# Mutating a nanobody against arsenate reductase ArsC

Target, ArsC from Methanomicrobium: MPEKKKILFVCNHNAGRSKMAAAILNARYGDRYEGFSAGVNPAASVNETPIAVLKVIGIDISDEKTRNVRDYKDEYFDVAVITCSCSDDVKKSINAKFVIDQRFADPYLFSGPKEEVTAGFRKVRDAISDWVDGQFGIMKF

Starting nanobody: QVQLQESGGGLVQPGGSLRLSCAASGTISPIFVMGWYRQAPGKERELVASINIFGEADYAESVEGRFTISRDNVKNTLYLQMNSLKPEDTAMYYCRDEGTKSWGQGTQVTVSS

Modelled complex:
């Protein structure tokens, strides 16, 4: 069997954008791809809001842990997708054949009532979902 | 924002060949998936071929064996080699960055005797 392509998603905290992207990739395209995620400055844990918004679309990340980009220093990736404004030093530290910049809004910048924060996470989730489907879901006609 | 510019269209006889190019600018990283689409008068725009960053390509049945999609990741340029052209291939051809959903302006291909 051909080996799956390894895709690393990177954001700052690994509790939002990169975690959601890897989860969506694995859930929908895991037959061809293996998704990984990491943060430059990882949060202590994945919060309830990203867990909740992914559960609505049938994806469970409640047991996921945050990881530092440095945890993958000895791992090879076919593609690294940088979803944050990361420094060139961070990009160079990743062992990937291709490094792609694809920014998404930082969902942790939403504040206010719980419903507004949740709506912000849903918008970022949907943008990521559309991008992942468009990039990895291109199929025969 | 990524900017896409197609070129290489023109008038050609049936059985002839054309090579389309699409130059991408406004990005420093390679585009993961790119595609060629076409739109004939009175018809909807349709996907003709797609290619990912690994060089894996897929084709509409109507063009498979005659068209070849390719890309240059260094130049960030997409190509479509069109051989054995038929009048049915007459259309405006567009390139697309599938990640940003950005379109080029299009280049006309006309196959006519």
């Amino acid at each position: 069997m051909p080996e799956k392509k390894k895709i690393l998603f990177v954001c700052n905290h690994n509790a939002g954008r990169s975690k959601m992207a890897a989860a969506i990739l694995n859930a929908r395209y895991g037959d061809r791809y293996e998704g990984f995620s990491a943060g430059v400055n990882p949060a202590a844990s994945v919060n309830e809001t990203p867990i909740a918004v992914l559960k609505v679309i049938g994806i469970d990340i409640s047991d996921e842990k945050t990881r530092n980009v440095r945890d993958y220093k000895d791992e090879y990736f076919d593609v690294a997708v940088i979803t944050c404004s990361c420094s060139d030093d961070v990009k160079k530290s990743i062992n990937a054949k291709f490094v792609i910049d694809q920014r998404f809004a930082d969902p942790y910048l939403f504040s206010g009532p719980k419903e507004e924060v949740t709506a912000g996470f849903r918008k970022v989730r949907d943008a990521i979902s559309d991008w992942v489907d468009g990039q990895f879901g291109i199929m025969k006609f | 924002q990524v900017q896409l510019q197609e070129s290489g269209g023109g008038l050609v006889q049936p059985g002839g060949s054309l090579r389309l190019s699409c130059a991408a600018s406004g990005t420093i990283s390679p585009i993961f998936v790119m595609g060629w689409y076409r739109q004939a008068p009175g018809k909807e725009r349709e996907l003709v071929a797609s290619i990912n960053i690994f060089g894996e390509a897929d084709y509409a049945e109507s063009v498979e064996g005659r068209f070849t999609i390719s890309r240059d990741n260094v130049k960030n340029t997409l190509y479509l080699q069109m051989n054995s052209l038929k009048p049915e291939d007459t259309a405006m051809y567009y390139c697309r960055d599938e990640g940003t959903k950005s379109w080029g302006q299009g280049t006309q291909v006309t196959v006519s005797s």

The site spanned the target's strand residues V79, F98 and I100, helical Q135 and F136, and the tail ending at F141. Binder F32 lay between strands and helix, I53 and F54 against the strands, and L47, D58 and A60 against the tail.

The structures and the binding outcomes drawn from them were all computed, not measured. Each design carried nanobody mutations made on the baseline, the best sequence so far. Numbering is sequential, not by antibody convention.

## 1. I28→S/I53→Y/E56→H

The predicted call on these mutations was sharply reduced binding. No reliable pose emerged. Of the three original residues, only I53 had made real contact, with target F98 and I100, where tyrosine may have been too bulky.

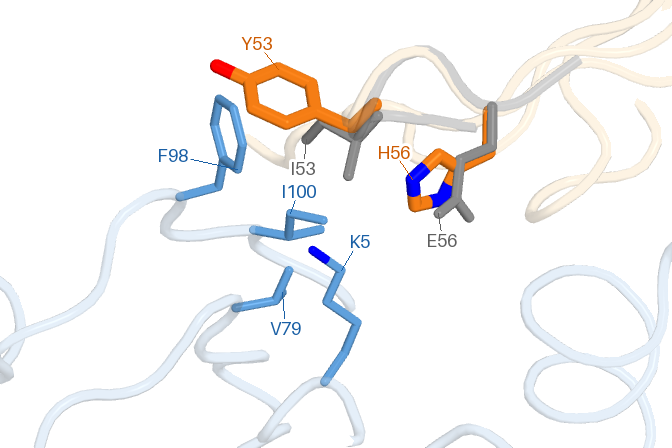
E56→H and I53→Y overlaid on the baseline pose near target K5, V79, F98 and I100, with old side chains gray, new ones orange and the target blue. The close-ups each come from a single predicted structure, whose polar contacts are dashed; a bond that most other predictions lack is treated as absent in the text.

## 2. P30→K/N52→W/G99→Q

This variant was expected to fall far short of the baseline, and it could not be placed confidently. All three original residues had only grazed the target, so larger replacements may have crowded the interface or reshaped the loops.

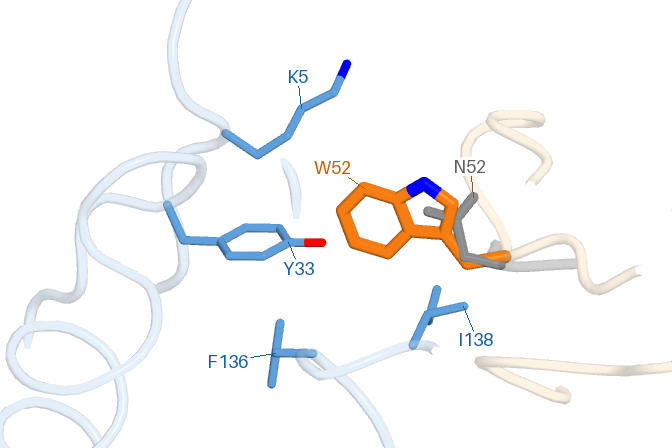
N52→W with target K5, Y33, F136 and I138.

## 3. S29→I/E56→Y/G99→N

These mutations seemed unfavorable to modelled binding. The pose shifted, and binder Y56 found target Y33 and I138. However, S29 in CDR1 had hydrogen-bonded to the target's D101 backbone, which an isoleucine side chain cannot do. That loss may have outweighed the new packing.

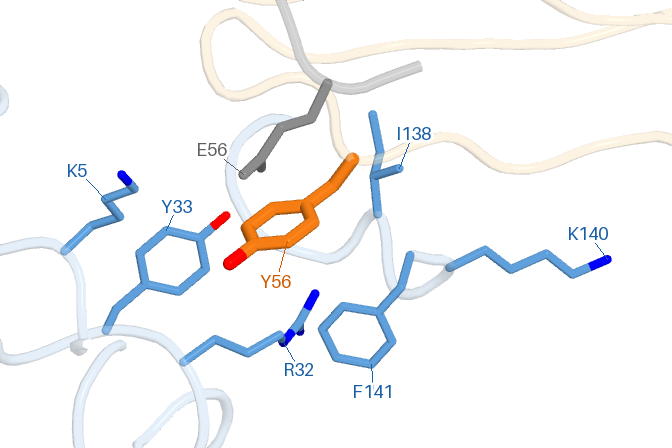
E56→Y with target K5, R32, Y33, I138, K140 and F141.

## 4. I28→T/A57→T/G99→A

In the model, this set left binding about where it was, and the baseline stood. Neither threonine held a contact, while A99 only brushed target Q102, W131 and Q135. Modest changes at the rim were apparently tolerated.

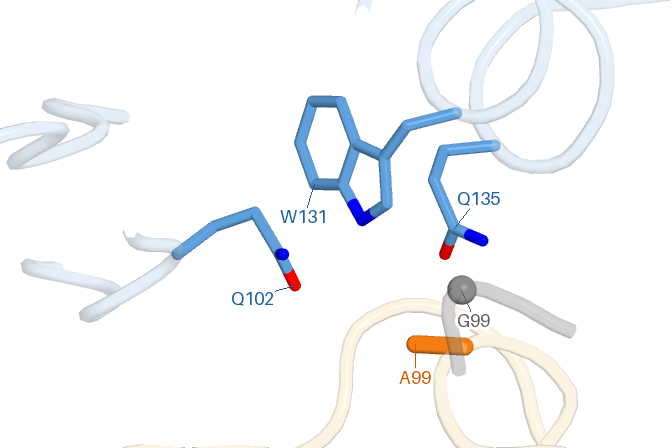
G99→A with target Q102, W131 and Q135.

## 5. I28→M/S29→N/G99→I

The computed verdict was much weaker binding, with no dependable pose. Asparagine may not have reproduced serine's short reach to the target's D101 backbone, and isoleucine would have restricted CDR3 where glycine had left it flexible.

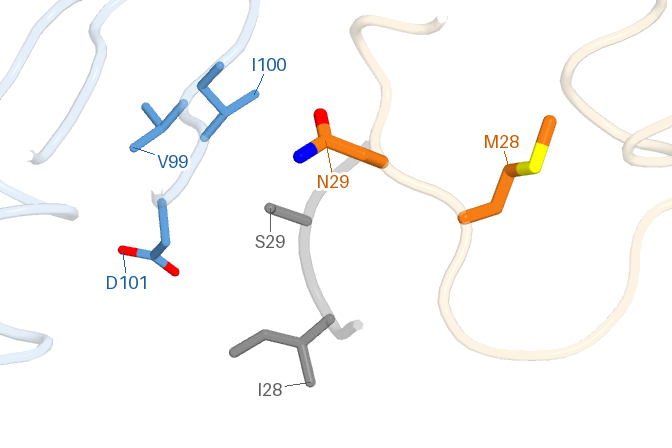
S29→N and I28→M with target V99, I100 and D101.

## 6. V33→I/F54→W/E98→D

Here the prediction was a large drop in binding. The complex did not settle into one arrangement. Binder V33 had rested on target Q135, F54 on K5, D78, V79 and F98, and E98 on I138, so even these conservative swaps resized three contacts at once.

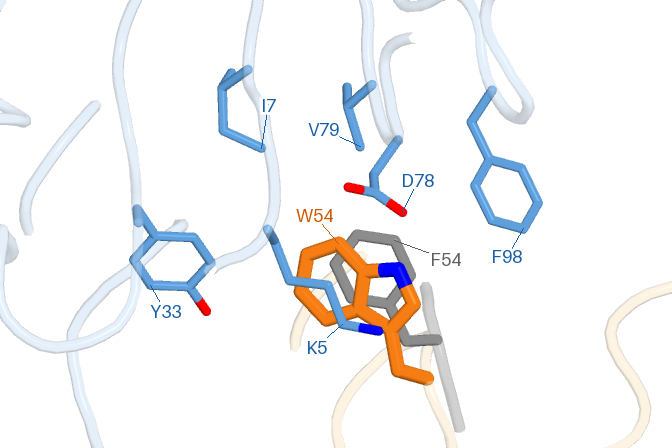
F54→W with target K5, I7, Y33, D78, V79 and F98.

## 7. S29→E/N52→E/Y59→F

Given these mutations, the nanobody was expected to bind far less well. Its placement was uncertain. Glutamate at 29 would have brought a negative charge toward target D101 in place of serine's hydrogen bond, one plausible cost.

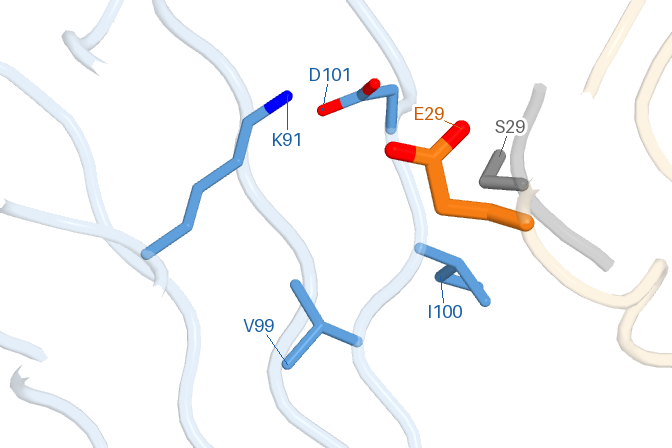
S29→E with target K91, V99, I100 and D101.

## 8. M34→R/D58→L/K101→G

This combination appeared to hurt predicted binding. Binder L58 still touched target F141 but lost aspartate's hydrogen bond to the K140 backbone. Hydrophobic packing also thinned elsewhere, as binder F32 left target V79 and F136. Neither R34 nor G101 held a contact.

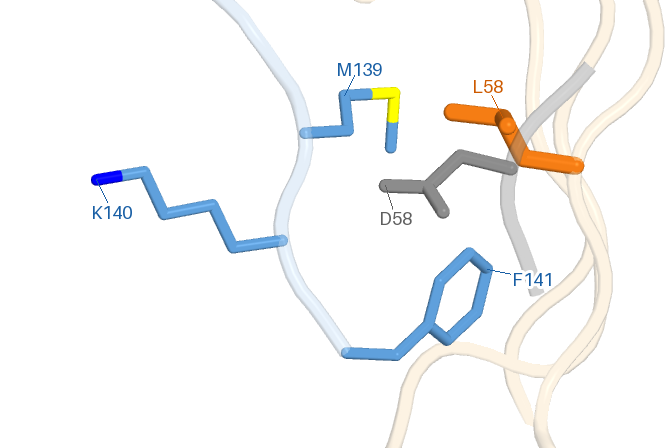
D58→L with target M139, K140 and F141.

## 9. S29→L/P30→I/F54→N

The model had this binder faring much worse and offered no convincing pose. The mutations removed the hydroxyl at 29, the proline constraining CDR1, and the CDR2 ring that had covered target V79 and F98. Any of these could have mattered.

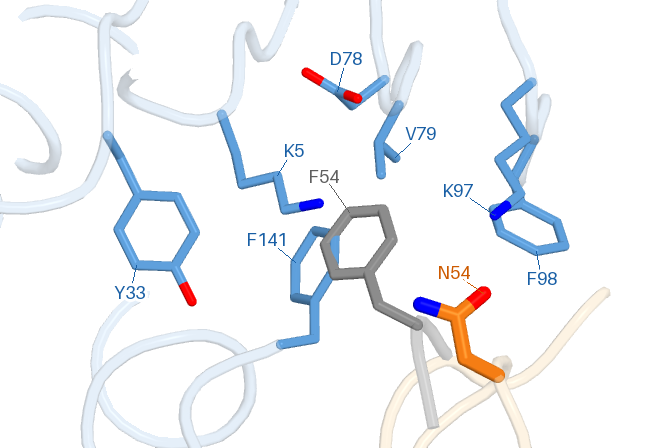
F54→N with target K5, Y33, D78, V79, K97, F98 and F141.

## 10. S29→T/S50→T/Y59→R

The verdict was essentially unchanged predicted binding, so the baseline was kept. Binder T29 preserved the hydrogen bond to the target's D101 backbone and packed against V99 and I100, suggesting that a small hydroxyl residue suited this spot. T50 and R59 only skimmed the target's tail.

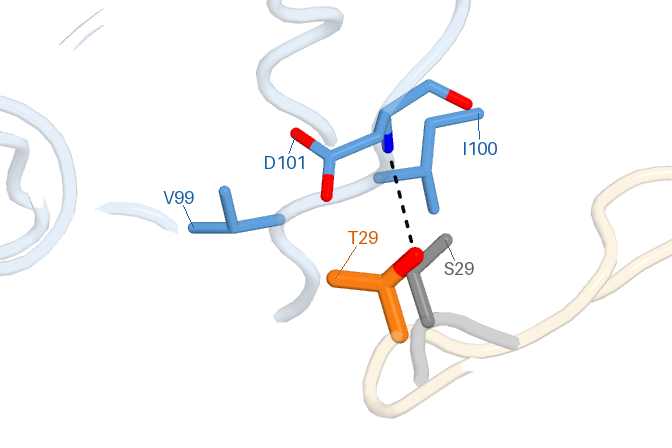
S29→T with target V99, I100 and D101.

## 11. F32→Y/I53→F/E56→V

These mutations were predicted to cut binding severely, and no trustworthy pose was found. Tyrosine would have added a hydroxyl where binder F32 met target V79, I100 and F136, a largely nonpolar patch, while position 53 again grew into a ring.

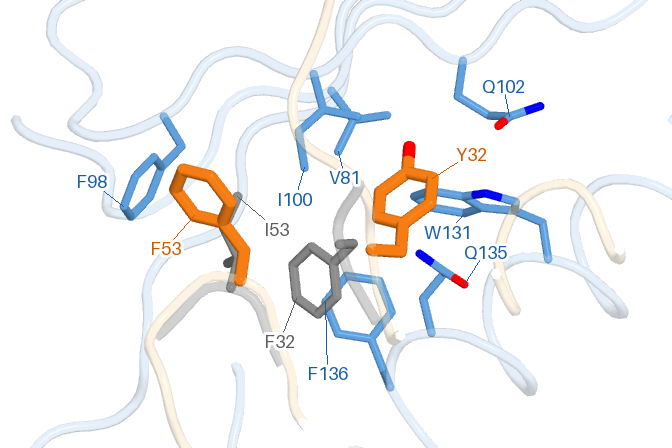
F32→Y and I53→F overlaid on the baseline pose near target V81, F98, I100, Q102, W131, Q135 and F136.

## 12. F32→Y/N52→P/F54→W

This design was expected to trail the baseline. The nanobody shifted: its Y32 moved to target W131 and G134, and W54 took over the patch F32 had occupied. New hydrogen bonds from the binder's I31 backbone apparently did not repay the packing lost by S29 and I53.

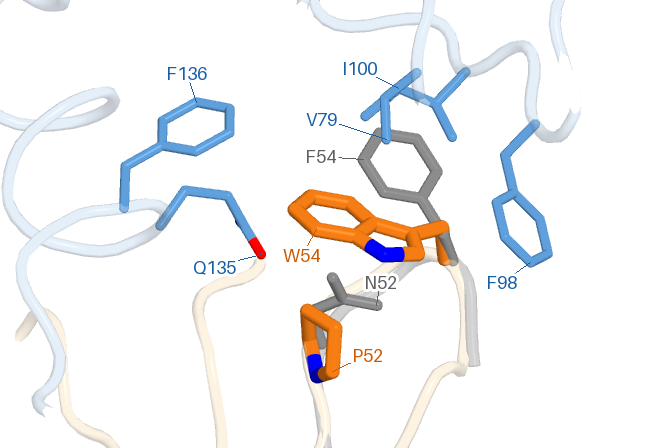
F54→W and N52→P, with the old binder overlaid on the new pose near target V79, F98, I100, Q135 and F136.

## 13. S29→Y/F32→W/D58→W

The set proved unfavorable to computed binding. Binder W32 kept phenylalanine's partners and added hydrogen bonds to target Q135. But Y29 lost hold of target I100 and D101, and W58 traded K140 and F141 for M139, so tryptophan at 32 was not necessarily the problem.

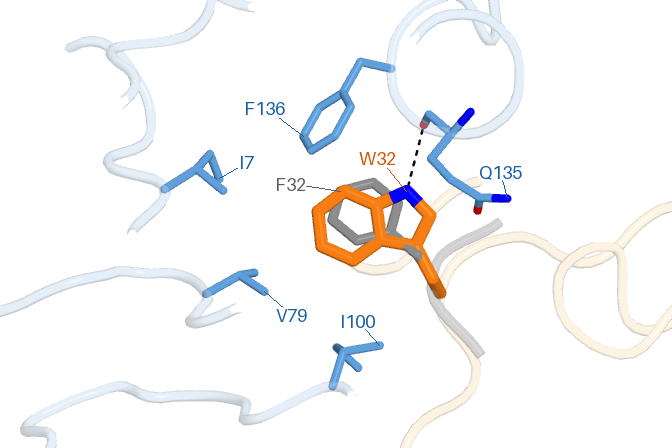
F32→W with target I7, V79, I100, Q135 and F136.

## 14. E56→Q/Y59→W/E98→M

In the model, these mutations left the nanobody a better binder, and this became the baseline. Binder Q56 gained packing on target F141, M98 kept the contact with I138, and W59 made no steady contact. Removing two negative charges beside the largely hydrophobic tail may have helped, though neither change was tested alone.

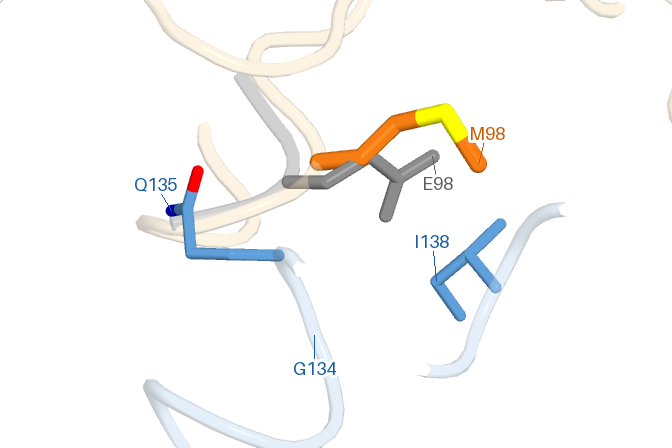
E98→M with target G134, Q135 and I138.

## 15. F32→L/V33→N/S50→G

The predicted verdict was improved binding, and these mutations were carried forward too. Binder L32 kept all of phenylalanine's partners and added target W131. N33 hydrogen-bonded to the target's G134 backbone and, through its own backbone, to Q135, polar contacts valine had not made.

G50 largely released target M139, perhaps making room for binder L47, which now packed on M139 and F141. The contacts of binder Q56 with F141 and M98 with I138 disappeared, so neither seemed essential.

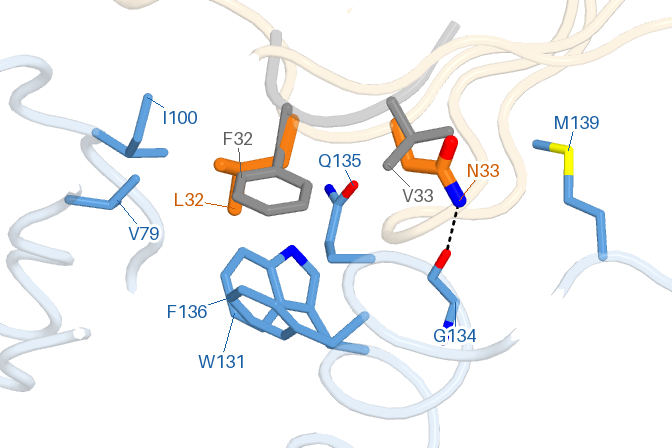
F32→L and V33→N with target V79, I100, W131, G134, Q135, F136 and M139.

## 16. N52→D/M98→E/G99→S

The call here was a steep fall in predicted binding. Binder M98 had by now settled on target M139, whereas glutamate merely grazed G134. S99 gained a hydrogen bond to target Q135, but CDR1 lost packing on V79 and I100. Two added acids may have suited the nonpolar tail poorly.

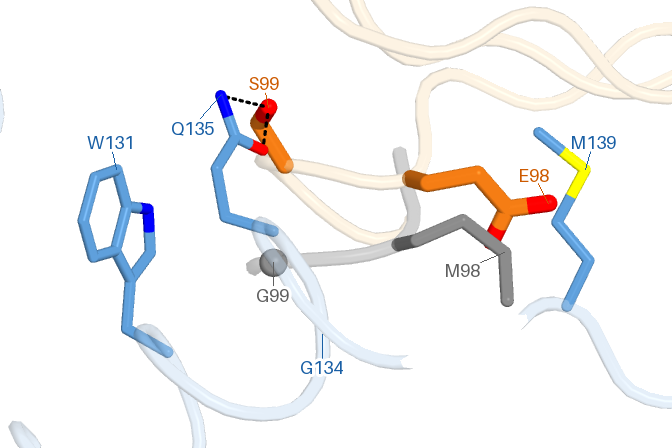
G99→S and M98→E with target W131, G134, Q135 and M139.

## What the target wants

The best sequence was design 15, carrying F32→L/V33→N/S50→G/E56→Q/Y59→W/E98→M. It was predicted to bind far better than the start, with moderate confidence in the interface.

Final nanobody: QVQLQESGGGLVQPGGSLRLSCAASGTISPILNMGWYRQAPGKERELVAGINIFGQADWAESVEGRFTISRDNVKNTLYLQMNSLKPEDTAMYYCRDMGTKSWGQGTQVTVSS

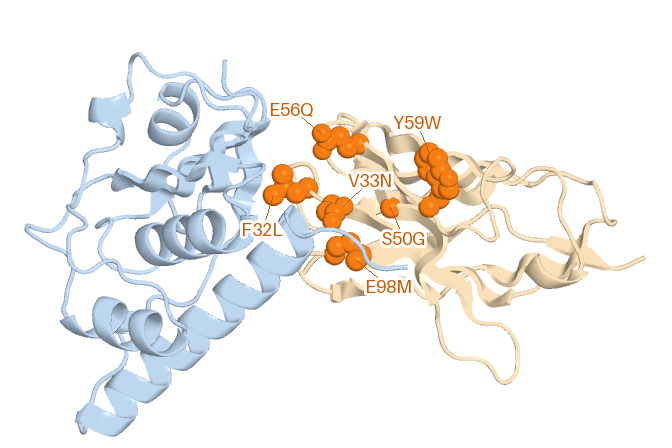
The final complex, with the target pale blue, the binder pale orange and the mutated side chains as orange spheres.

The predictions favored hydrophobic cover for the target's strands: leucine at binder 32 against V79, I100 and the neighboring helix, with I53 on F98 and F54 on V79. They favored small polar residues facing the backbone: serine or threonine at binder 29 for target D101, and asparagine at 33 for G134. Binder D97 also hydrogen-bonded to target Q135. The tail's M139 and F141 were met by binder L47, D58, A60 and M98, with glycine at 50.

The predictions argued against larger residues at binder 29, tyrosine at 32, rings at 53, replacing N52, F54 or D58, anything beyond alanine at 99, and an acid at 98. Every mutation came with two others, so these preferences remain inferences.